# Designing a nanobody against a Sphingobacterium ferredoxin subunit

The target is a Sphingobacterium protein annotated as a nitrite reductase (NADH) small subunit/3-phenylpropionate/trans-cinnamate dioxygenase ferredoxin subunit. The binder is a nanobody of 122 residues.

Target sequence: MEWHKVPVKIDESRNYVKALHVAGKKLCLISENGVISVTSSRCPHAGADLTKGWCEGGKLICPFHRHRFNIETGAGDEQQHNYIRVYPLKKENGDYYIGIDKSLWNKIFG

Starting nanobody: QVQLVESGGGSVQPGESLRLSCQASGRFSSIIFMAWYRQAPGKQRELVARIFDGGIIEYGDSAWGRFTISRDNTRNTVYLQMTSLNVEDTAVYYCNGVFTEIEDDETNYQYWGRGTQVTVSS

Computed backbone of the complex, before any changes:
Amino acid sequence: MEWHKVPVKIDESRNYVKALHVAGKKLCLISENGVISVTSSRCPHAGADLTKGWCEGGKLICPFHRHRFNIETGAGDEQQHNYIRVYPLKKENGDYYIGIDKSLWNKIFG
Amino acid sequence: QVQLVESGGGSVQPGESLRLSCQASGRFSSIIFMAWYRQAPGKQRELVARIFDGGIIEYGDSAWGRFTISRDNTRNTVYLQMTSLNVEDTAVYYCNGVFTEIEDDETNYQYWGRGTQVTVSS
Repeated sequence: MEWHKVPVKIDESRNYVKALHVAGKKLCLISENGVISVTSSRCPHAGADLTKGWCEGGKLICPFHRHRFNIETGAGDEQQHNYIRVYPLKKENGDYYIGIDKSLWNKIFG
Repeated sequence: QVQLVESGGGSVQPGESLRLSCQASGRFSSIIFMAWYRQAPGKQRELVARIFDGGIIEYGDSAWGRFTISRDNTRNTVYLQMTSLNVEDTAVYYCNGVFTEIEDDETNYQYWGRGTQVTVSS
């Protein structure tokens, strides 16, 4: 597990969904009612870009077919039978850090 | 920033109709959707209707067959036409929307209006 500083200031006071570029990855950053989450950016249903979605009731909503994913667990709604990855996140000294598995990086390196 | 301002709420008798309006103002590059939610006393807030930029409409269970959402793109305004109102429709109706930031098209911000009261009583 390697920790990477999130390269942007996270505004915890507003609700939004945005693209986050860190450690060579495009990820999805969500802020909802003080809860911050970072997830994978591709919807498993049809490959849609989750960074173009929105959040409602603790769920990230895919813009294409409105699949719903829990922002803390990554689990899709029961009937979806799918999930997205939620990345480990910690706050230290006012900065956010995202945890990325080093072994996955070594396997994927091209 | 975006502001959402509702109007058209009020008191009516069962069986009557009301039309709610919500106007979006401020600085944004695009609208992802605008929507109506409602919250009755002691209940959770629920979706009534949502209209996406491309014109796709999504209705909540409570609106089925009685409510119609529509949009005037030239004025960034959405409407909720409510017909056959009954006492269970008494609630505060909130305008909601998600808008893309003017100078950062990778951020979708969510906004809420302050709400408008609809009261249905005999």

The site spans two stretches of the target, Arg14 to Lys18 and Thr51 to Glu56, along with Arg66, and lies largely on strands. Numbering is sequential along each chain and follows no antibody scheme.

Initially, the nanobody's third binding loop, CDR3, pairs its backbone with target Asn15 and Val17, while binder Phe33, Phe52 and Val98 gather around target Trp54. Each step modifies the best design so far, called the incumbent, and is compared with it. All structures and outcomes here are computed predictions, plausible but not verified by experiment.

## 1. What happens when leucine replaces Asn108 in CDR3?

N108L is predicted to destabilize the complex greatly, so the starting design stays. Asn108 pairs its backbone with target Val17 and also hydrogen-bonds to the backbone of target Thr51 and Gly53. Leucine's side chain cannot make hydrogen bonds, which may matter, but the variant cannot be placed reliably on the target and the cause is uncertain.

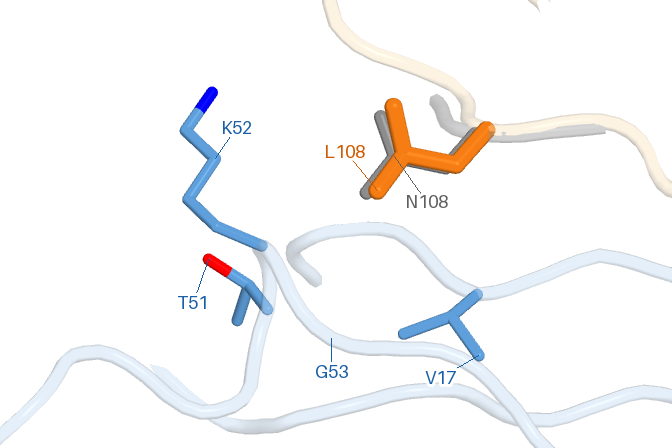
N108L with the old side chain in gray, the new one in orange, and target Val17, Thr51, Lys52 and Gly53 in blue. Here and below, any dashes link polar atoms that lie close in one sampled model; only those that persist from model to model count as bonds in the text.

## 2. What comes of changing Ile56 in CDR2 and Glu106 in CDR3 together?

The I56R/E106Y design is predicted to bind more tightly and becomes the incumbent. Ile56 has no consistent partner, while Arg56 sits near the similarly charged target Arg66. Glu106 grazes target Val17, Lys18, Ala19 and His21, and Tyr106 only brushes target Lys52. These contacts do not explain the gain, and neither substitution can be credited alone.

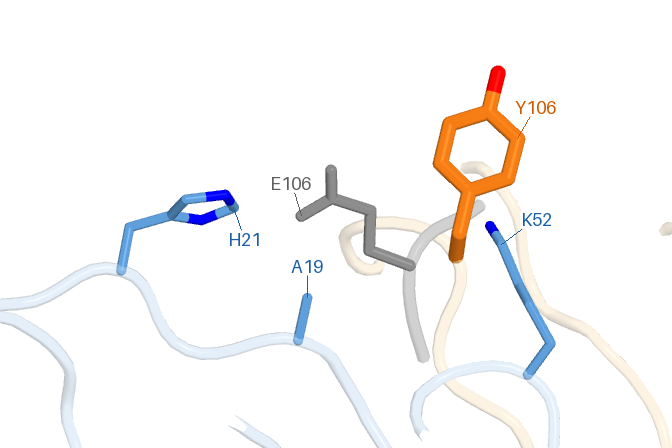
E106Y with target Ala19, His21 and Lys52.

## 3. How does arginine fare at position 108?

N108R is predicted to stabilize the complex greatly and is carried forward. Like the incumbent's asparagine, arginine hydrogen-bonds to the backbone of target Val17 and Lys52. It gives up a bond to target Gly53 but packs against Lys52, which may offset the closeness of two positive charges.

Other contacts shift too. For example, binder Arg50 trades its salt bridge with target Glu56 for packing against target Trp54, so the gain need not be purely local.

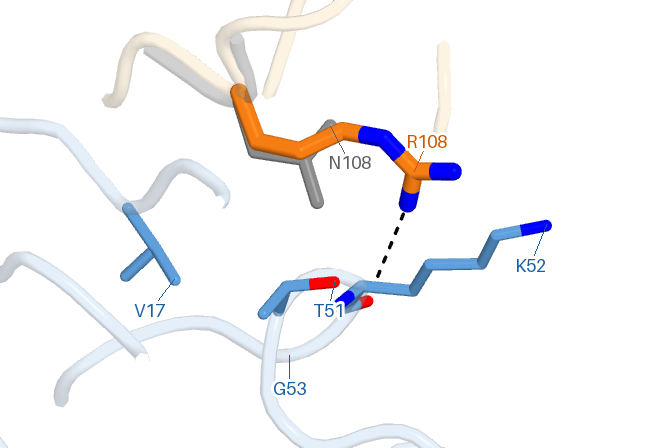
N108R with target Val17, Thr51, Lys52 and Gly53.

## 4. What does leucine do in place of Tyr109 in CDR3?

With Y109L, the nanobody is predicted to bind more weakly, and tyrosine stays. Tyr109 lies against target Arg14 and Tyr16, whereas leucine reaches only Tyr16. Binder Gln1 and Tyr111 also lose their contacts with Arg14. A broad ring may help hold that arginine where its other partners can meet it.

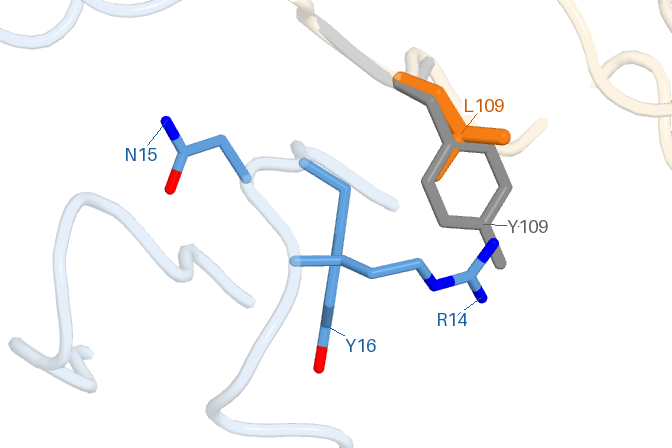
Y109L with target Arg14, Asn15 and Tyr16.

## 5. How does histidine compare at position 109?

Y109H is predicted to destabilize the complex and is set aside. Histidine retains the packing against target Arg14 and Tyr16 and adds a hydrogen bond to Arg14, while binder Asp104 gains a salt bridge with target Lys18. The contacts leave the loss unexplained, though the smaller, more polar ring may cover this surface less well.

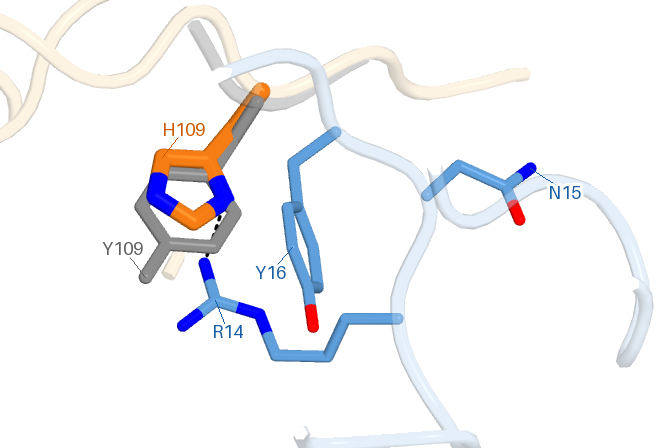
Y109H with target Arg14, Asn15 and Tyr16.

## 6. What if leucine replaces Arg108?

Weaker binding is predicted for R108L, so arginine remains. Leucine keeps the backbone pairing with target Val17 and still rests against target Lys52, but loses the hydrogen bond to that lysine's backbone. Removing a positive charge from beside Lys52 is apparently not enough to improve the design.

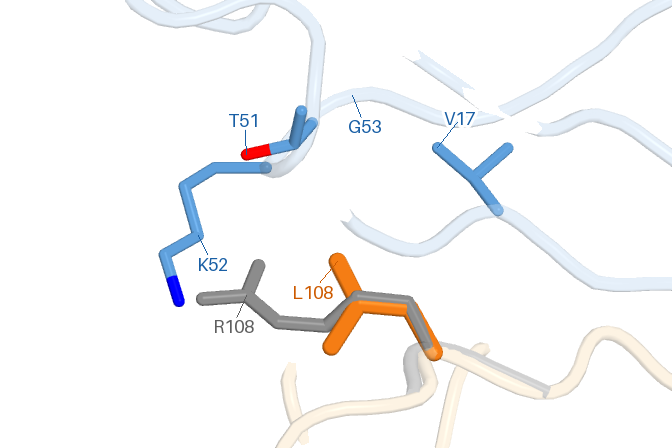
R108L with target Val17, Thr51, Lys52 and Gly53.

## 7. What is the effect of valine in place of Arg50 in CDR2?

The R50V design is predicted to bind much more weakly and is dropped. Arg50 packs against target Trp54, while valine makes no lasting contact with the target. Arginine's long chain and flat, charged tip suit an aromatic face, and valine is probably too short to reach it. Binder Val98 regains contact with Trp54 without making up the loss.

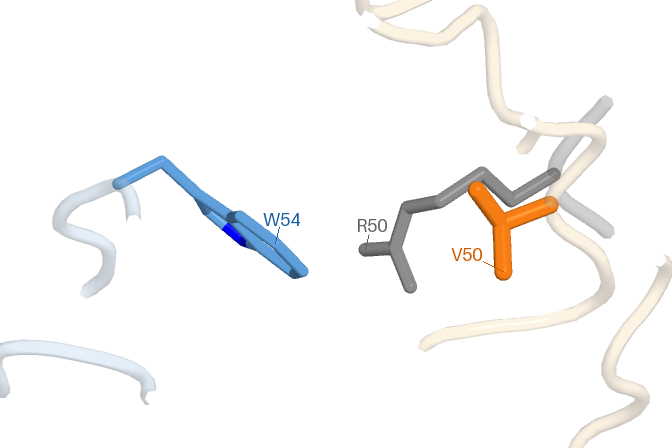
R50V with target Trp54.

## 8. What follows from changing Arg50 together with Tyr111 in CDR3?

R50Q/Y111D is predicted to destabilize the complex, and neither substitution is kept. Gln50 only skims target Trp54, where arginine packs. Asp111 scarcely reaches target Arg14, to which tyrosine hydrogen-bonds, and forms no salt bridge despite its opposite charge. Both shorter side chains may lack reach, but their effects cannot be separated here.

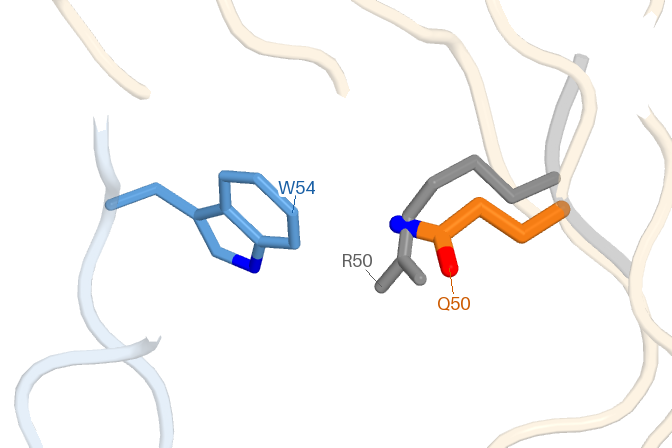
R50Q with target Trp54.

## 9. How does arginine fare at position 109?

Y109R is predicted to destabilize the complex severely, leaving the incumbent in place. No dependable bound arrangement emerges, so the new contacts are unknown. Plausibly, giving up tyrosine's packing against target Arg14 and Tyr16 is made costlier by bringing a positive charge toward Arg14.

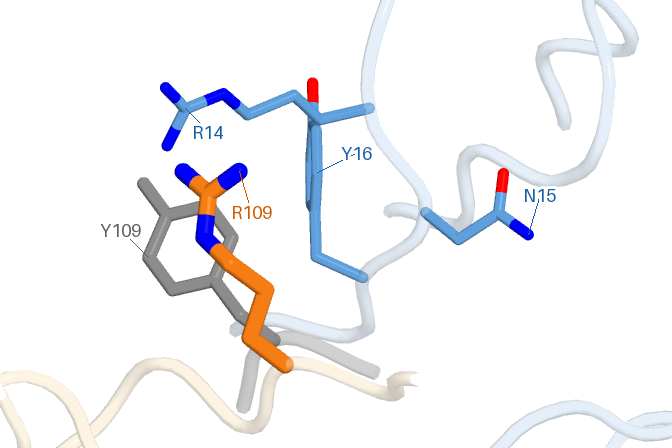
Y109R with target Arg14, Asn15 and Tyr16.

## 10. What happens when glutamine replaces Tyr111?

Y111Q leaves predicted binding about the same, and the incumbent is retained. Tyrosine's hydrogen bond to target Arg14 gives way to a glancing contact, suggesting that the bond contributes little. This does not assign the loss in step 8 to R50Q, since aspartate and glutamine may behave differently at position 111.

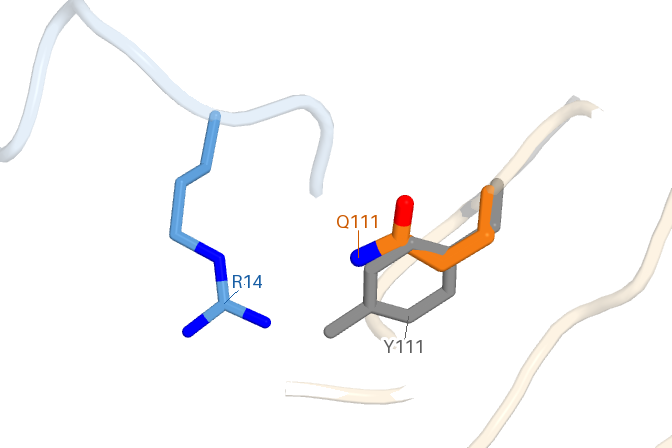
Y111Q with target Arg14.

## 11. What does valine do in place of Phe33 in CDR1?

The nanobody carrying F33V is predicted to bind more weakly, so phenylalanine stays. Valine still touches target Trp54, and binder Val98 joins it, but binder Arg50 loses its contact there. The smaller side chain probably offers the tryptophan less complementary surface than an aromatic ring does.

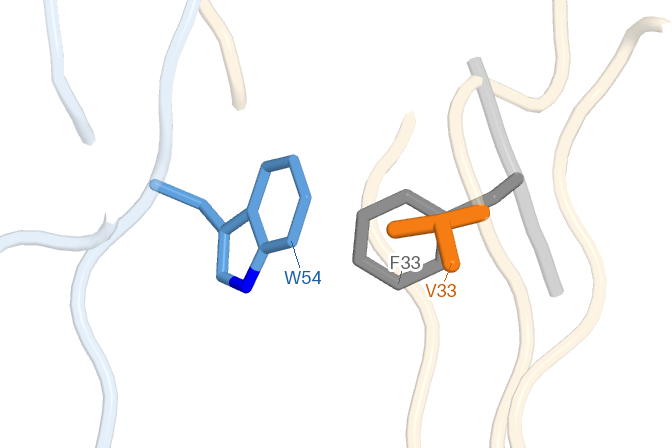
F33V with target Trp54.

## 12. How does valine compare with Arg108?

Predicted stability is essentially unchanged by R108V, and arginine is kept. Valine preserves the pairing with target Val17 and the packing against target Lys52. Among other shifts, binder Ile32 meets target Trp54 and binder Arg50 returns to its salt bridge with target Glu56. Valine, like leucine, lacks the hydrogen bond to the Lys52 backbone, so losing that bond is unlikely to explain step 6 by itself.

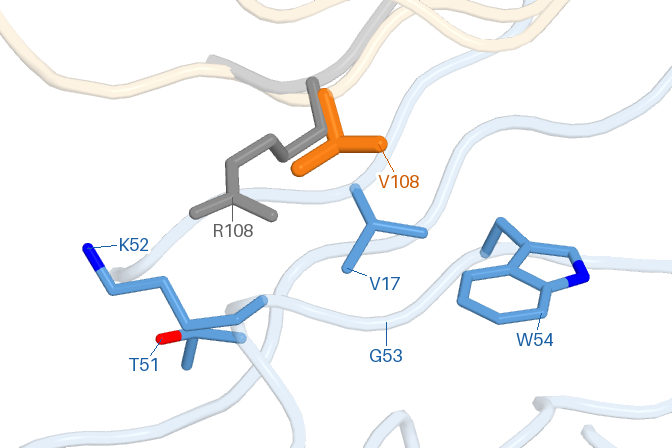
R108V with target Val17, Thr51, Lys52, Gly53 and Trp54.

## 13. What if asparagine replaces Thr107 in CDR3?

Much weaker binding is predicted for T107N, which is discarded. Threonine nestles against target Tyr16 and Lys18, while asparagine keeps only Lys18. Threonine also branches close to the backbone and favors an extended chain, so it may support the neighboring backbone pairing as well as fitting against Tyr16.

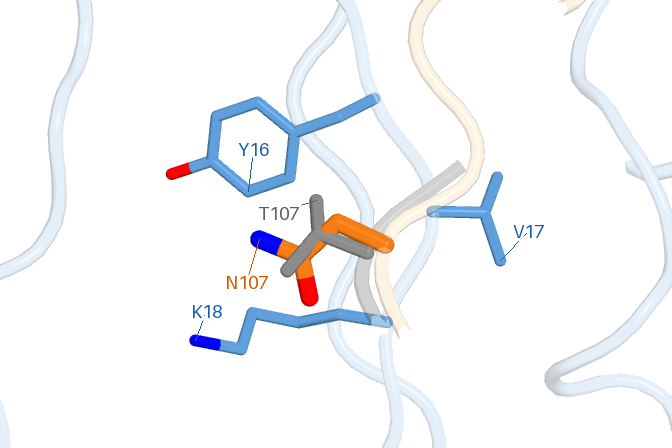
T107N with target Tyr16, Val17 and Lys18.

## 14. What comes of changing Phe33 and Thr107 together?

F33Y/T107L is predicted to destabilize the complex greatly, and the incumbent stands. Tyr33 still meets target Trp54, and Leu107 still meets target Tyr16 and Lys18. Elsewhere the changes are mixed: binder Tyr106 gains a backbone bond with target Ala19 and salt bridges form, while packing is lost at target Arg14, Trp54 and Glu56.

The contacts give no clear cause. Leucine lacks threonine's branching next to the backbone, but the added hydroxyl at position 33 could also be responsible.

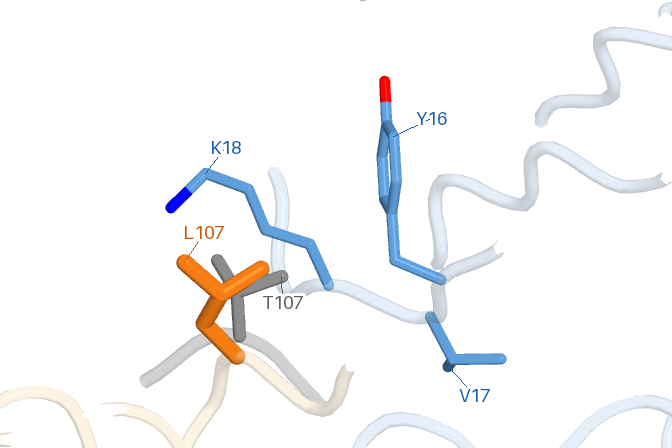
T107L with target Tyr16, Val17 and Lys18.

## 15. What is the effect of glycine at position 33?

With F33G, the design is predicted to bind far more weakly and is not kept. Glycine has no side chain to lay against target Trp54, and it may also loosen the loop. The decline from phenylalanine through valine to glycine suggests that nonpolar bulk matters here.

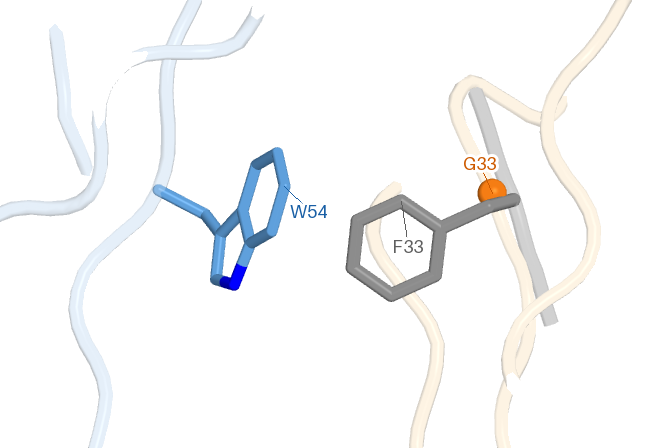
F33G with target Trp54.

## 16. What happens when serine replaces Gln110 in CDR3?

Q110S is predicted to stabilize the complex and joins the incumbent. Serine keeps the backbone pairing with target Asn15 but loses glutamine's hydrogen bond to the backbone of target Cys55. Binder Val98 gains packing against target Trp54. The smaller residue may let the loop settle more comfortably, although the same Val98 contact appears in several losing designs and cannot alone explain the gain.

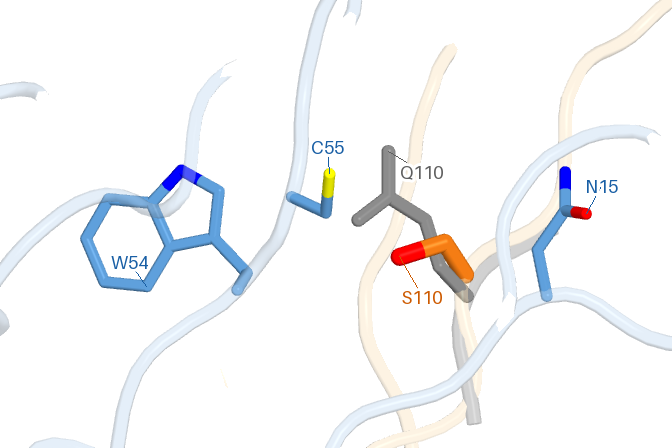
Q110S with target Asn15, Trp54 and Cys55.

## 17. How does lysine compare with Arg108?

The R108K design is predicted to bind more weakly, so arginine stays. Lysine retains the backbone pairing with target Val17 but no longer packs against target Lys52. Since both side chains are positive and neutral valine is tolerated in step 12, fit seems to matter more than charge.

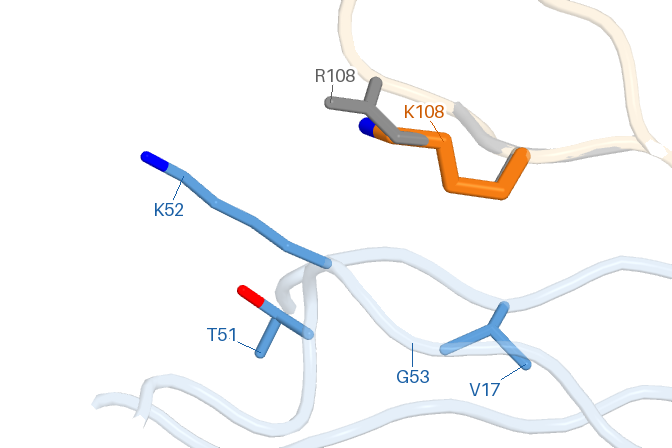
R108K with target Val17, Thr51, Lys52 and Gly53.

## The resulting design

The best design overall carries I56R/E106Y/N108R/Q110S, from steps 2, 3 and 16. It is predicted to bind much more tightly than the starting nanobody, and its interface is modelled with confidence.

Final nanobody: QVQLVESGGGSVQPGESLRLSCQASGRFSSIIFMAWYRQAPGKQRELVARIFDGGRIEYGDSAWGRFTISRDNTRNTVYLQMTSLNVEDTAVYYCNGVFTEIEDDYTRYSYWGRGTQVTVSS

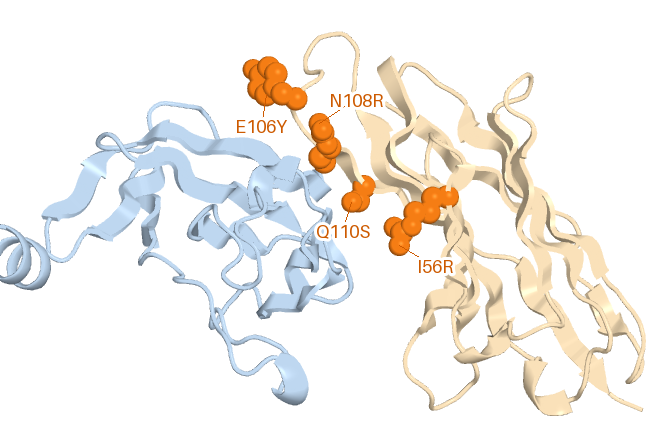
The whole final complex, with the target in pale blue, the binder in pale orange and the side chains that differ from the start as orange spheres.

## What this target wants from a binder

The predictions favor a CDR3 whose positions 108 and 110 pair their backbones with target Val17 and Asn15. Alongside, they favor threonine at 107 against target Tyr16 and Lys18, and tyrosine at 109 against target Arg14 and Tyr16. Small serine is preferred to glutamine at 110. At 108, arginine and valine do about equally well against target Lys52, while asparagine, leucine and lysine trail arginine, so neither charge nor hydrophobicity alone is a guide.

Around target Trp54, the predictions favor large side chains: the ring of binder Phe33 and the reach of binder Arg50. Binder Arg56 and Tyr106 are supported only as a pair, and position 111 accepts glutamine as well as tyrosine.

The changes to avoid, by these predictions, are shrinking binder residues 33 or 50, putting asparagine at 107, combining F33Y with T107L, and replacing Tyr109 with leucine, histidine or especially arginine. Added hydrogen bonds and salt bridges do not reliably tighten predicted binding, and preserving the fit around target Tyr16 and Trp54 appears to be the better guide.